Researcher: The target is a HicB-like antitoxin domain-containing protein from Candidatus Peregrinibacteria: MKSRSAKSSSVRNYLAVFEPAEEGGFVVHFPGLPGCHTQGENFEEAKVHASEAVELYLLAMCDLGEELPAPTYQSIVVNISADLRK
The starting nanobody, numbered sequentially along its chain, is: QVQLQESGGGLEQAGDSLRLSCAASGLTFSVKYMGWFRQAPGKEREFVAYIAIRSGLIYYTNSVKGRFTISRDNAKNTVYLQMNSLKPEDTAVYYCARVVRDEDDEEGELYAYWGQGTQVTVSS

Backbone model:
């Protein structure tokens, strides 16, 4: 079958959490996408893999006829300038 | 321009194993994902497995997890589906898919090229 038929949906933003791994590099998970995980040997690679992981996760959901998860997470940075150890 | 050819289908007994291959010809520089789909008579085509070319990330539909393994050749033109512990429910025409973007633009649309399919029949 030689046909061209796939498209991405409207733009959606999903939170990615990058956690340093003990052996180096990063492990990545996505709070709004249950079971979506990836990793990279450094931050740049982990970012590429994270983009692929989300895209493939959503593509697979579309192919299964599933409703895409709503992007529900927000984050903030809380800065602390005090030494909390005594 | 991209030509996909599935092979390896056949008649098997429940519990047996079978390996499908999907060879491609043509330009492959824009291929992002490779996958397998299947369609049983009278049913809609359903997703089986995907593999990402750059990261090696793999997704399976739940009904094949632990039984099927998708892999790719280092030559980058062939993807495989190893099917173990076959069940009669696995009977279908299996299609290879390659997912590309028209250009190396992460904002571009994804397109799928499909092969012609290979029949897998599993008798109880």
């Amino acid at each position: 079958m030689k046909s061209r038929s796939a498209k991405s949906s409207s733009v959606r933003n999903y939170l990615a959490v990058f956690e340093p791994a003990e052996e180096g590099g990063f492990v990545v998970h996505f709070p709004g996408l249950p079971g979506c995980h990836t990793q990279g040997e450094n931050f740049e690679e982990a970012k590429v893999h994270a983009s692929e992981a989300v895209e493939l996760y959503l593509l697979a959901m579309c192919d299964l006829g599933e409703e895409l998860p709503a992007p529900t997470y927000q984050s903030i940075v809380v800065n602390i300038s005090a030494d909390l150890r005594k | 321009q991209v030509q996909l050819q599935e092979s390896g289908g056949g008649l098997e007994q429940a519990g047996d194993s079978l390996r499908l291959s999907c060879a491609a010809s043509g330009l492959t520089f824009s291929v992002k994902y490779m996958g397998w789909f299947r369609q049983a008579p009278g049913k809609e085509r359903e997703f089986v497995a995907y593999i990402a070319i750059r990261s090696g990330l793999i997704y399976y539909t739940n009904s094949v997890k632990g039984r099927f393994t998708i892999s790719r050749d280092n030559a980058k033109n062939t993807v495989y589906l190893q099917m173990n512990s076959l069940k009669p429910e696995d009977t279908a025409v299996y299609y290879c898919a390659r997912v590309v973007r028209d250009e190396d633009d992460e904002e571009g649309e994804l397109y799928a090229y499909w092969g012609q399919g290979t029949q897998v029949t599993v008798s109880s």

Modeller: All structures and binding effects here are inferred by computation, not observed.

Researcher: What does L57D+D102T+L110E+A112I do to the nanobody?

Modeller: It underperforms in silico, with no reliable pose. In the starting design, our reference, CDR2 L57 rests on target A53 and CDR3 L110 on target E55. Acids may suit neither site, though the four replacements cannot be separated.

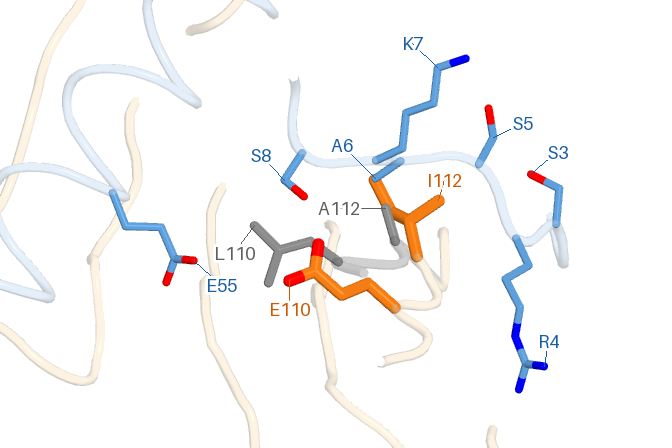
A112I and L110E on the reference pose near target S3 to S8 and E55, with old side chains gray, new ones orange and target residues blue. Only one of the repeated predictions is pictured each time, with dashes for its possible hydrogen bonds; only those that persist from model to model count as bonds in the text.

Researcher: And I53S+R54L+E109V?

Modeller: Computed binding goes up sharply, making this the reference. CDR2 L54 lies against target E52, as the arginine did, and adds a backbone hydrogen bond to it. Binder S53 now grazes E52, while CDR3 position 109 trades a faint contact with target S8 for one with A6. A better fit of CDR2 around E52 may contribute.

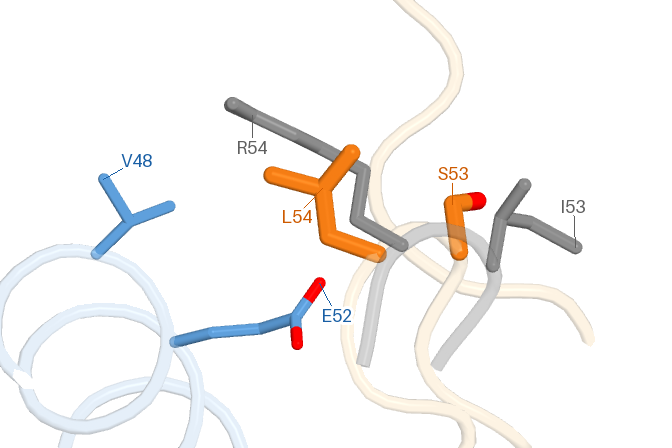
R54L and I53S beside target V48 and E52.

Researcher: What about Y33V in CDR1?

Modeller: It is predicted to be strongly deleterious, leaving no dependable pose. The tyrosine covers target E52, E55, L56 and L59 and hydrogen-bonds to E55 and the E52 backbone. Valine presumably lacks both the reach and the hydroxyl for this partly polar, partly hydrophobic helix face.

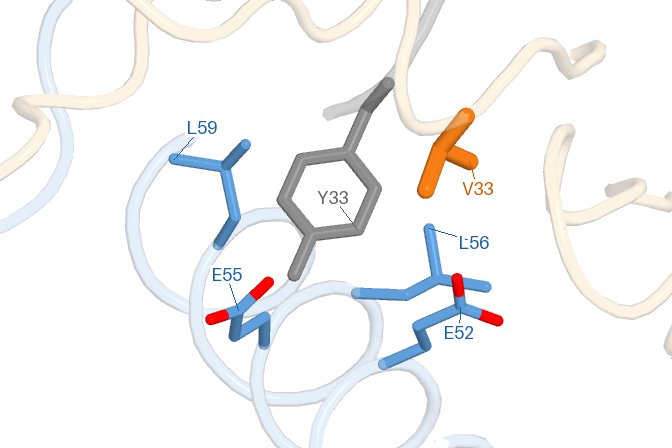
Y33V facing target E52, E55, L56 and L59.

Researcher: How does K32N+L54H+Y113Q fare?

Modeller: It underperforms badly in silico, and its placement is uncertain. Binder K32 only skims target E52 and E55, so disturbing L54 on target E52 or CDR3 Y113 on target R4 seems the likelier cost.

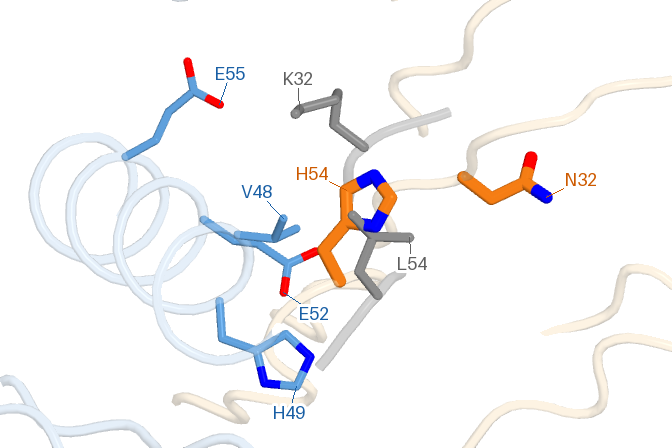
L54H and K32N on the reference pose near target V48, H49, E52 and E55.

Researcher: And Y113K alone?

Modeller: Computed binding goes down steeply, with no trustworthy pose. The tyrosine lies against R4 in the target's N-terminal strand. An aromatic ring can stack with arginine, whereas lysine offers no flat face and may repel it.

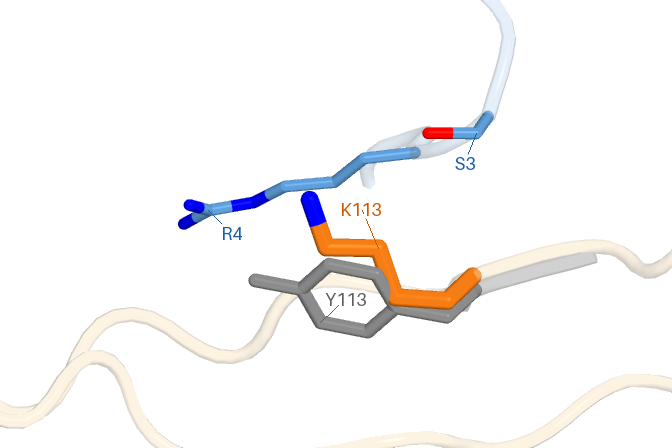
Y113K on the reference pose beside target S3 and R4.

Researcher: What happens with K32I+L54M+L110Q+Y113G?

Modeller: This variant is predicted to be highly deleterious and has no settled pose. Glycine removes the ring from target R4. Binder L110, which contacts target K7 and E55 and pairs its backbone with K7, also turns polar. Either could matter, as could the other replacements.

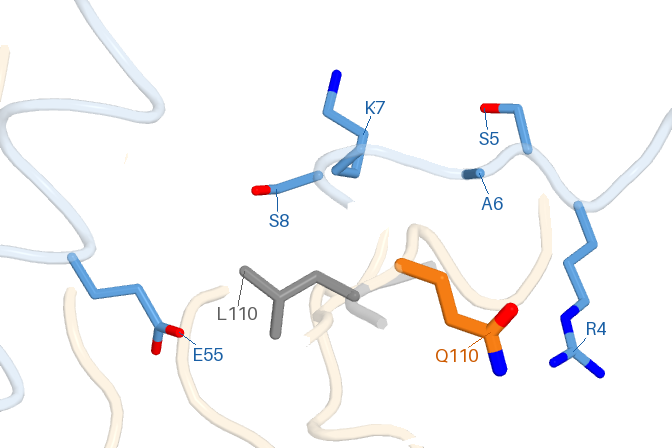
L110Q on the reference pose near target R4 to S8 and E55.

Researcher: What about A52T+S55D+E106D+Y111E?

Modeller: In silico it underperforms by a wide margin, without a reliable pose. Binder A52 touches target E52, and binder S55 hydrogen-bonds to that glutamate, so aspartate could bring like charges together. CDR3 also loses the Y111 ring from target R4, S5 and A6. No single cause is isolated.

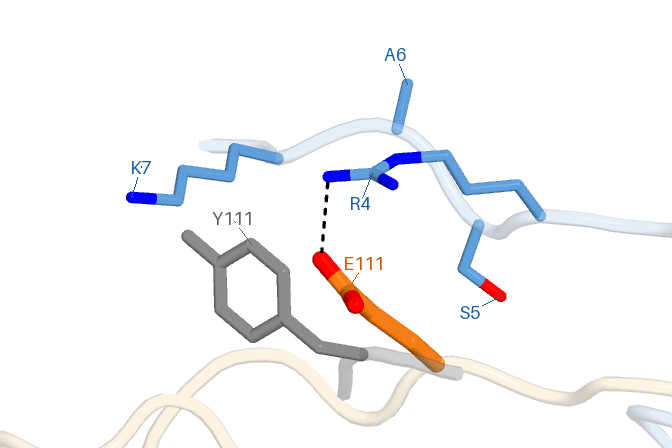
Y111E beside target R4, S5, A6 and K7.

Researcher: Suppose L54R restores the original arginine.

Modeller: Computed binding goes down heavily, and the pose becomes uncertain. Arginine might seem a natural partner for target E52, but it formed no salt bridge there in the starting design. I infer that leucine's compact hydrophobic shape fits better, supporting its part in the earlier gain.

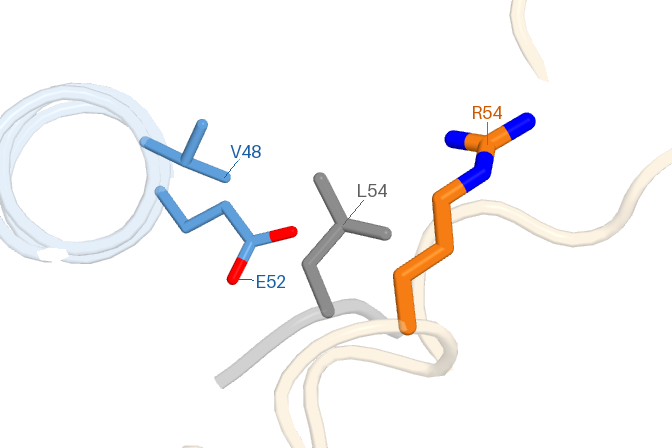
L54R beside target V48 and E52.

Researcher: And Y33R+Y50F+V109A?

Modeller: The set is predicted to be severely deleterious, with no clear placement. Besides removing the binder's Y33 ring, it strips the hydroxyl from CDR2 Y50, which hydrogen-bonds to target D63 while covering L56, L59 and A60. That hydroxyl's own worth remains unknown.

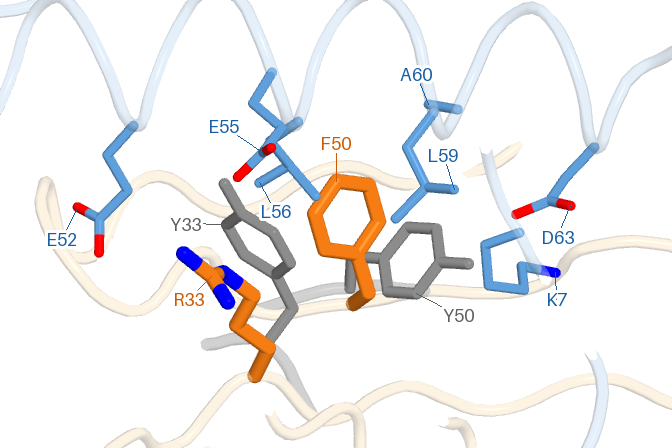
Y33R and Y50F on the reference pose near target E52, E55, L56, L59, A60 and D63.

Researcher: How about S53R+L54V+Y59K+R101K?

Modeller: It greatly underperforms in silico. Binder V54 still touches target E52 but lacks the backbone hydrogen bond, and neither R53 nor K101 holds a steady contact. The CDR3 R101 salt bridge to target E55 disappears, although binder K32 gains one. Binder K59 contacts target L56 and A60 instead of L56 and Y57, and binder L57 leaves L56. These losses may add up.

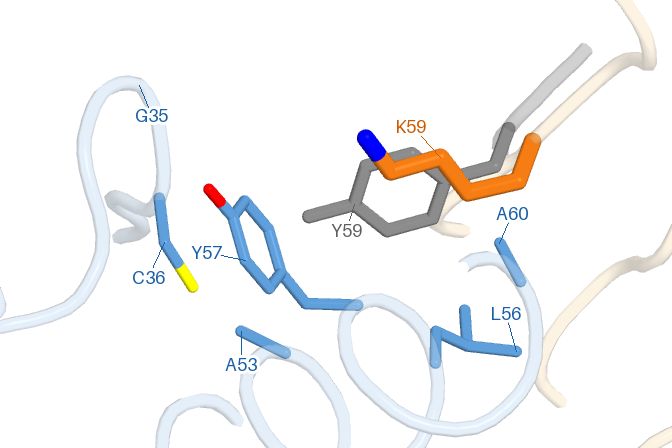
Y59K near target A53, L56, Y57 and A60.

Researcher: What does Y33Q+L54E+S55K+D102N do?

Modeller: Computed binding goes down markedly, and no dependable pose emerges. The binder loses its Y33 ring, the S55 hydroxyl at target E52 and the D102 charge paired with target R4. It also puts an acid beside E52. Any of these could be responsible.

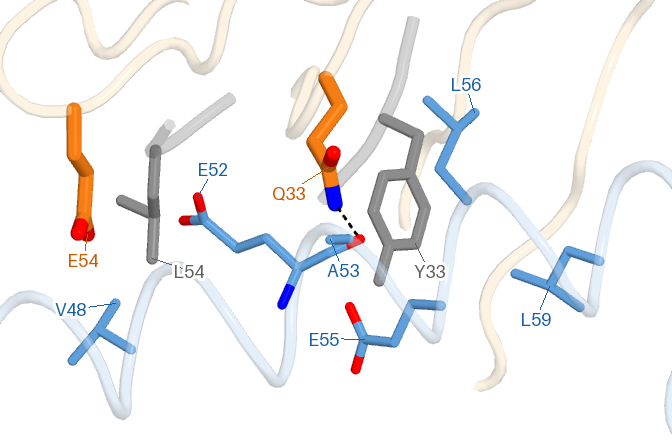
Y33Q and L54E near target V48, E52, E55, L56 and L59.

Researcher: And L54I?

Modeller: It is predicted to be neutral, so leucine stays. Isoleucine keeps the packing and backbone hydrogen bond at target E52 and also reaches V48. The site apparently accepts either branched hydrophobic side chain of this size.

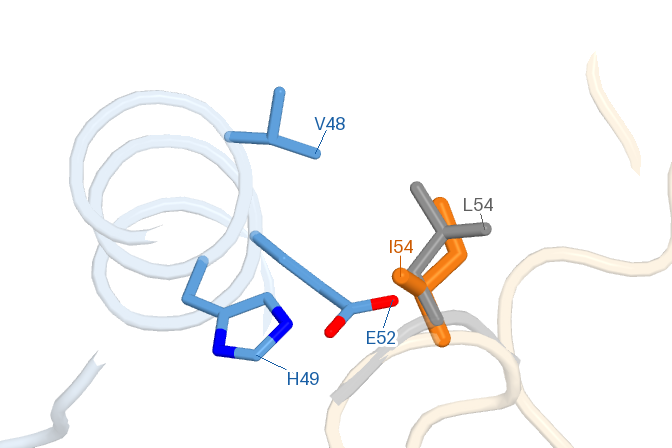
L54I beside target V48, H49 and E52.

Researcher: What about L57Y in CDR2?

Modeller: It outperforms the reference in silico and takes its place. Tyrosine retains leucine's contacts with target A53 and L56 and extends to C36 and H37. That broader coverage probably outweighs binder Y59 losing contact with L56.

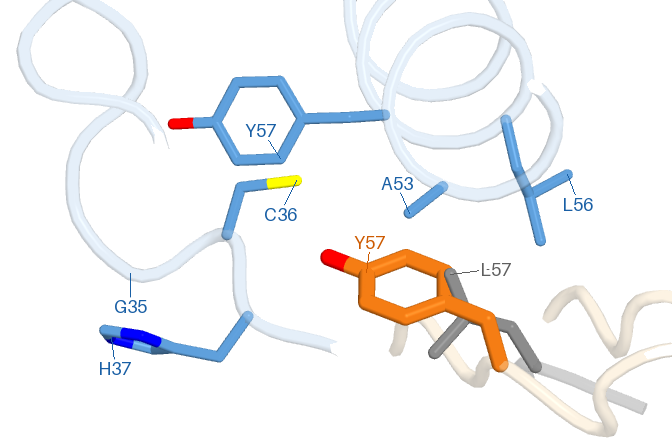
L57Y near target C36, H37, A53 and L56.

Researcher: And F29S+V31I+K32Y+M34D, all in CDR1?

Modeller: The combination is predicted to be beneficial and becomes the reference. Binder I31 brushes target V48 and E52, Y32 grazes E52 where lysine grazed E55, and positions 29 and 34 still make no steady contact. Elsewhere, binder S53 gains hydrogen bonds to target E52 and D102 bridges to target R4, while Y111 leaves target K2. The benefit may be indirect, and no one replacement can take credit.

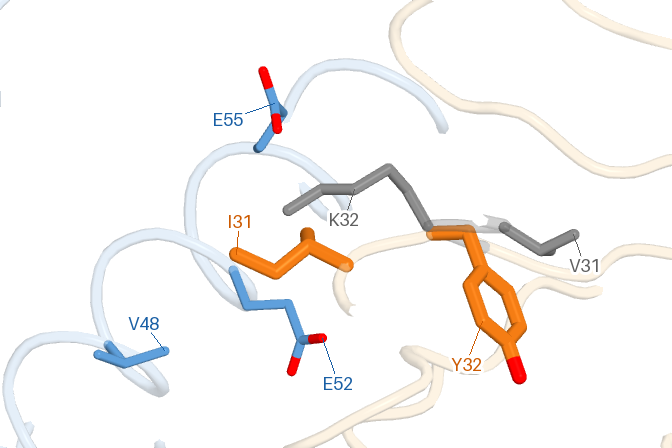
K32Y and V31I near target V48, E52 and E55.

Researcher: What does Y111I change?

Modeller: Computed binding holds about level, and tyrosine is retained. Isoleucine contacts target K2 instead of R4, S5 and A6. Binder D102 loses its bridge to R4 and L110 its hold on target K7, while binder V99 gains target L59. The contacts do not readily explain the tie.

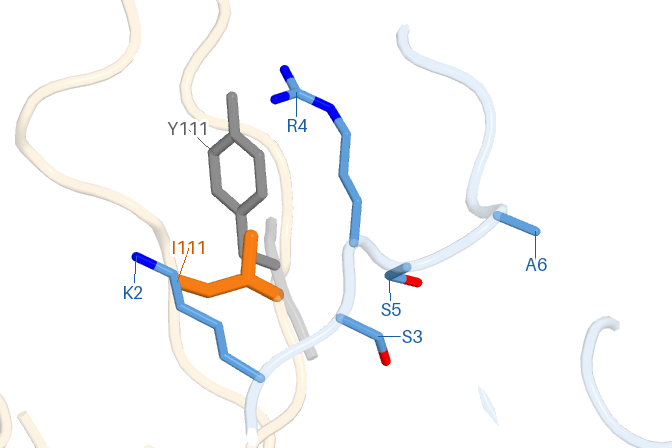
Y111I beside target K2 to A6.

Researcher: And Y59D?

Modeller: It is predicted to be strongly deleterious, with no reliable pose. This CDR2 tyrosine lies on target Y57 and A60. Short, charged aspartate is probably a poor cover for that hydrophobic patch.

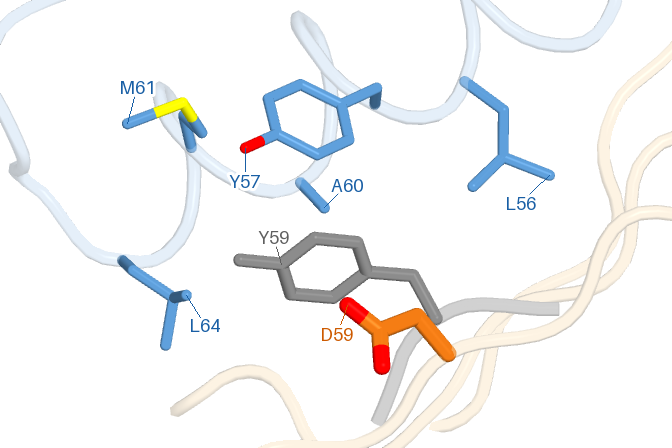
Y59D on the reference pose near target L56, Y57, A60, M61 and L64.

Researcher: Which design comes out best, and what does this target want?

Modeller: The best carries F29S+V31I+K32Y+M34D+I53S+R54L+L57Y+E109V. It far outperforms the start in silico, with a confidently modelled interface: QVQLQESGGGLEQAGDSLRLSCAASGLTSSIYYDGWFRQAPGKEREFVAYIASLSGYIYYTNSVKGRFTISRDNAKNTVYLQMNSLKPEDTAVYYCARVVRDEDDEEGVLYAYWGQGTQVTVSS

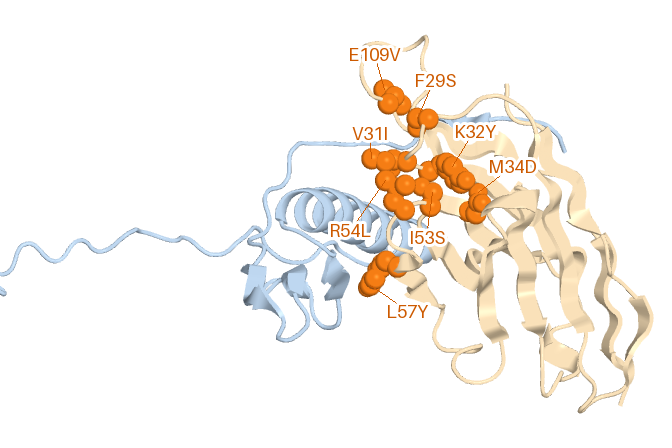
The whole final complex, with the target pale blue, the binder pale orange and side chains differing from the start as orange spheres.

Modeller: The predictions favor aromatic cover along the target helix from E52 to L64. Binder Y33 and Y50 combine packing with hydrogen bonds to target E55 and D63, supported by framework F37 and F47. Binder Y57 extends toward target C36 and H37, while binder Y59 covers target Y57 and A60. Around target E52, the favored arrangement has binder serines at 53 and 55, with leucine or isoleucine at 54.

Along the target's N-terminal strand, the modelled binder pairs the backbones of L110, A112 and W114 with K7, S5 and S3, and sets its Y113 ring against R4. Binder R101 and D102 form salt bridges to target E55 and R4, though neither is tested alone.

The clearest things to avoid in the binder, by these predictions, are valine at 33, arginine at 54, aspartate at 59 and lysine at 113. Each gives up an aromatic or hydrophobic contact surface for a smaller or charged side chain.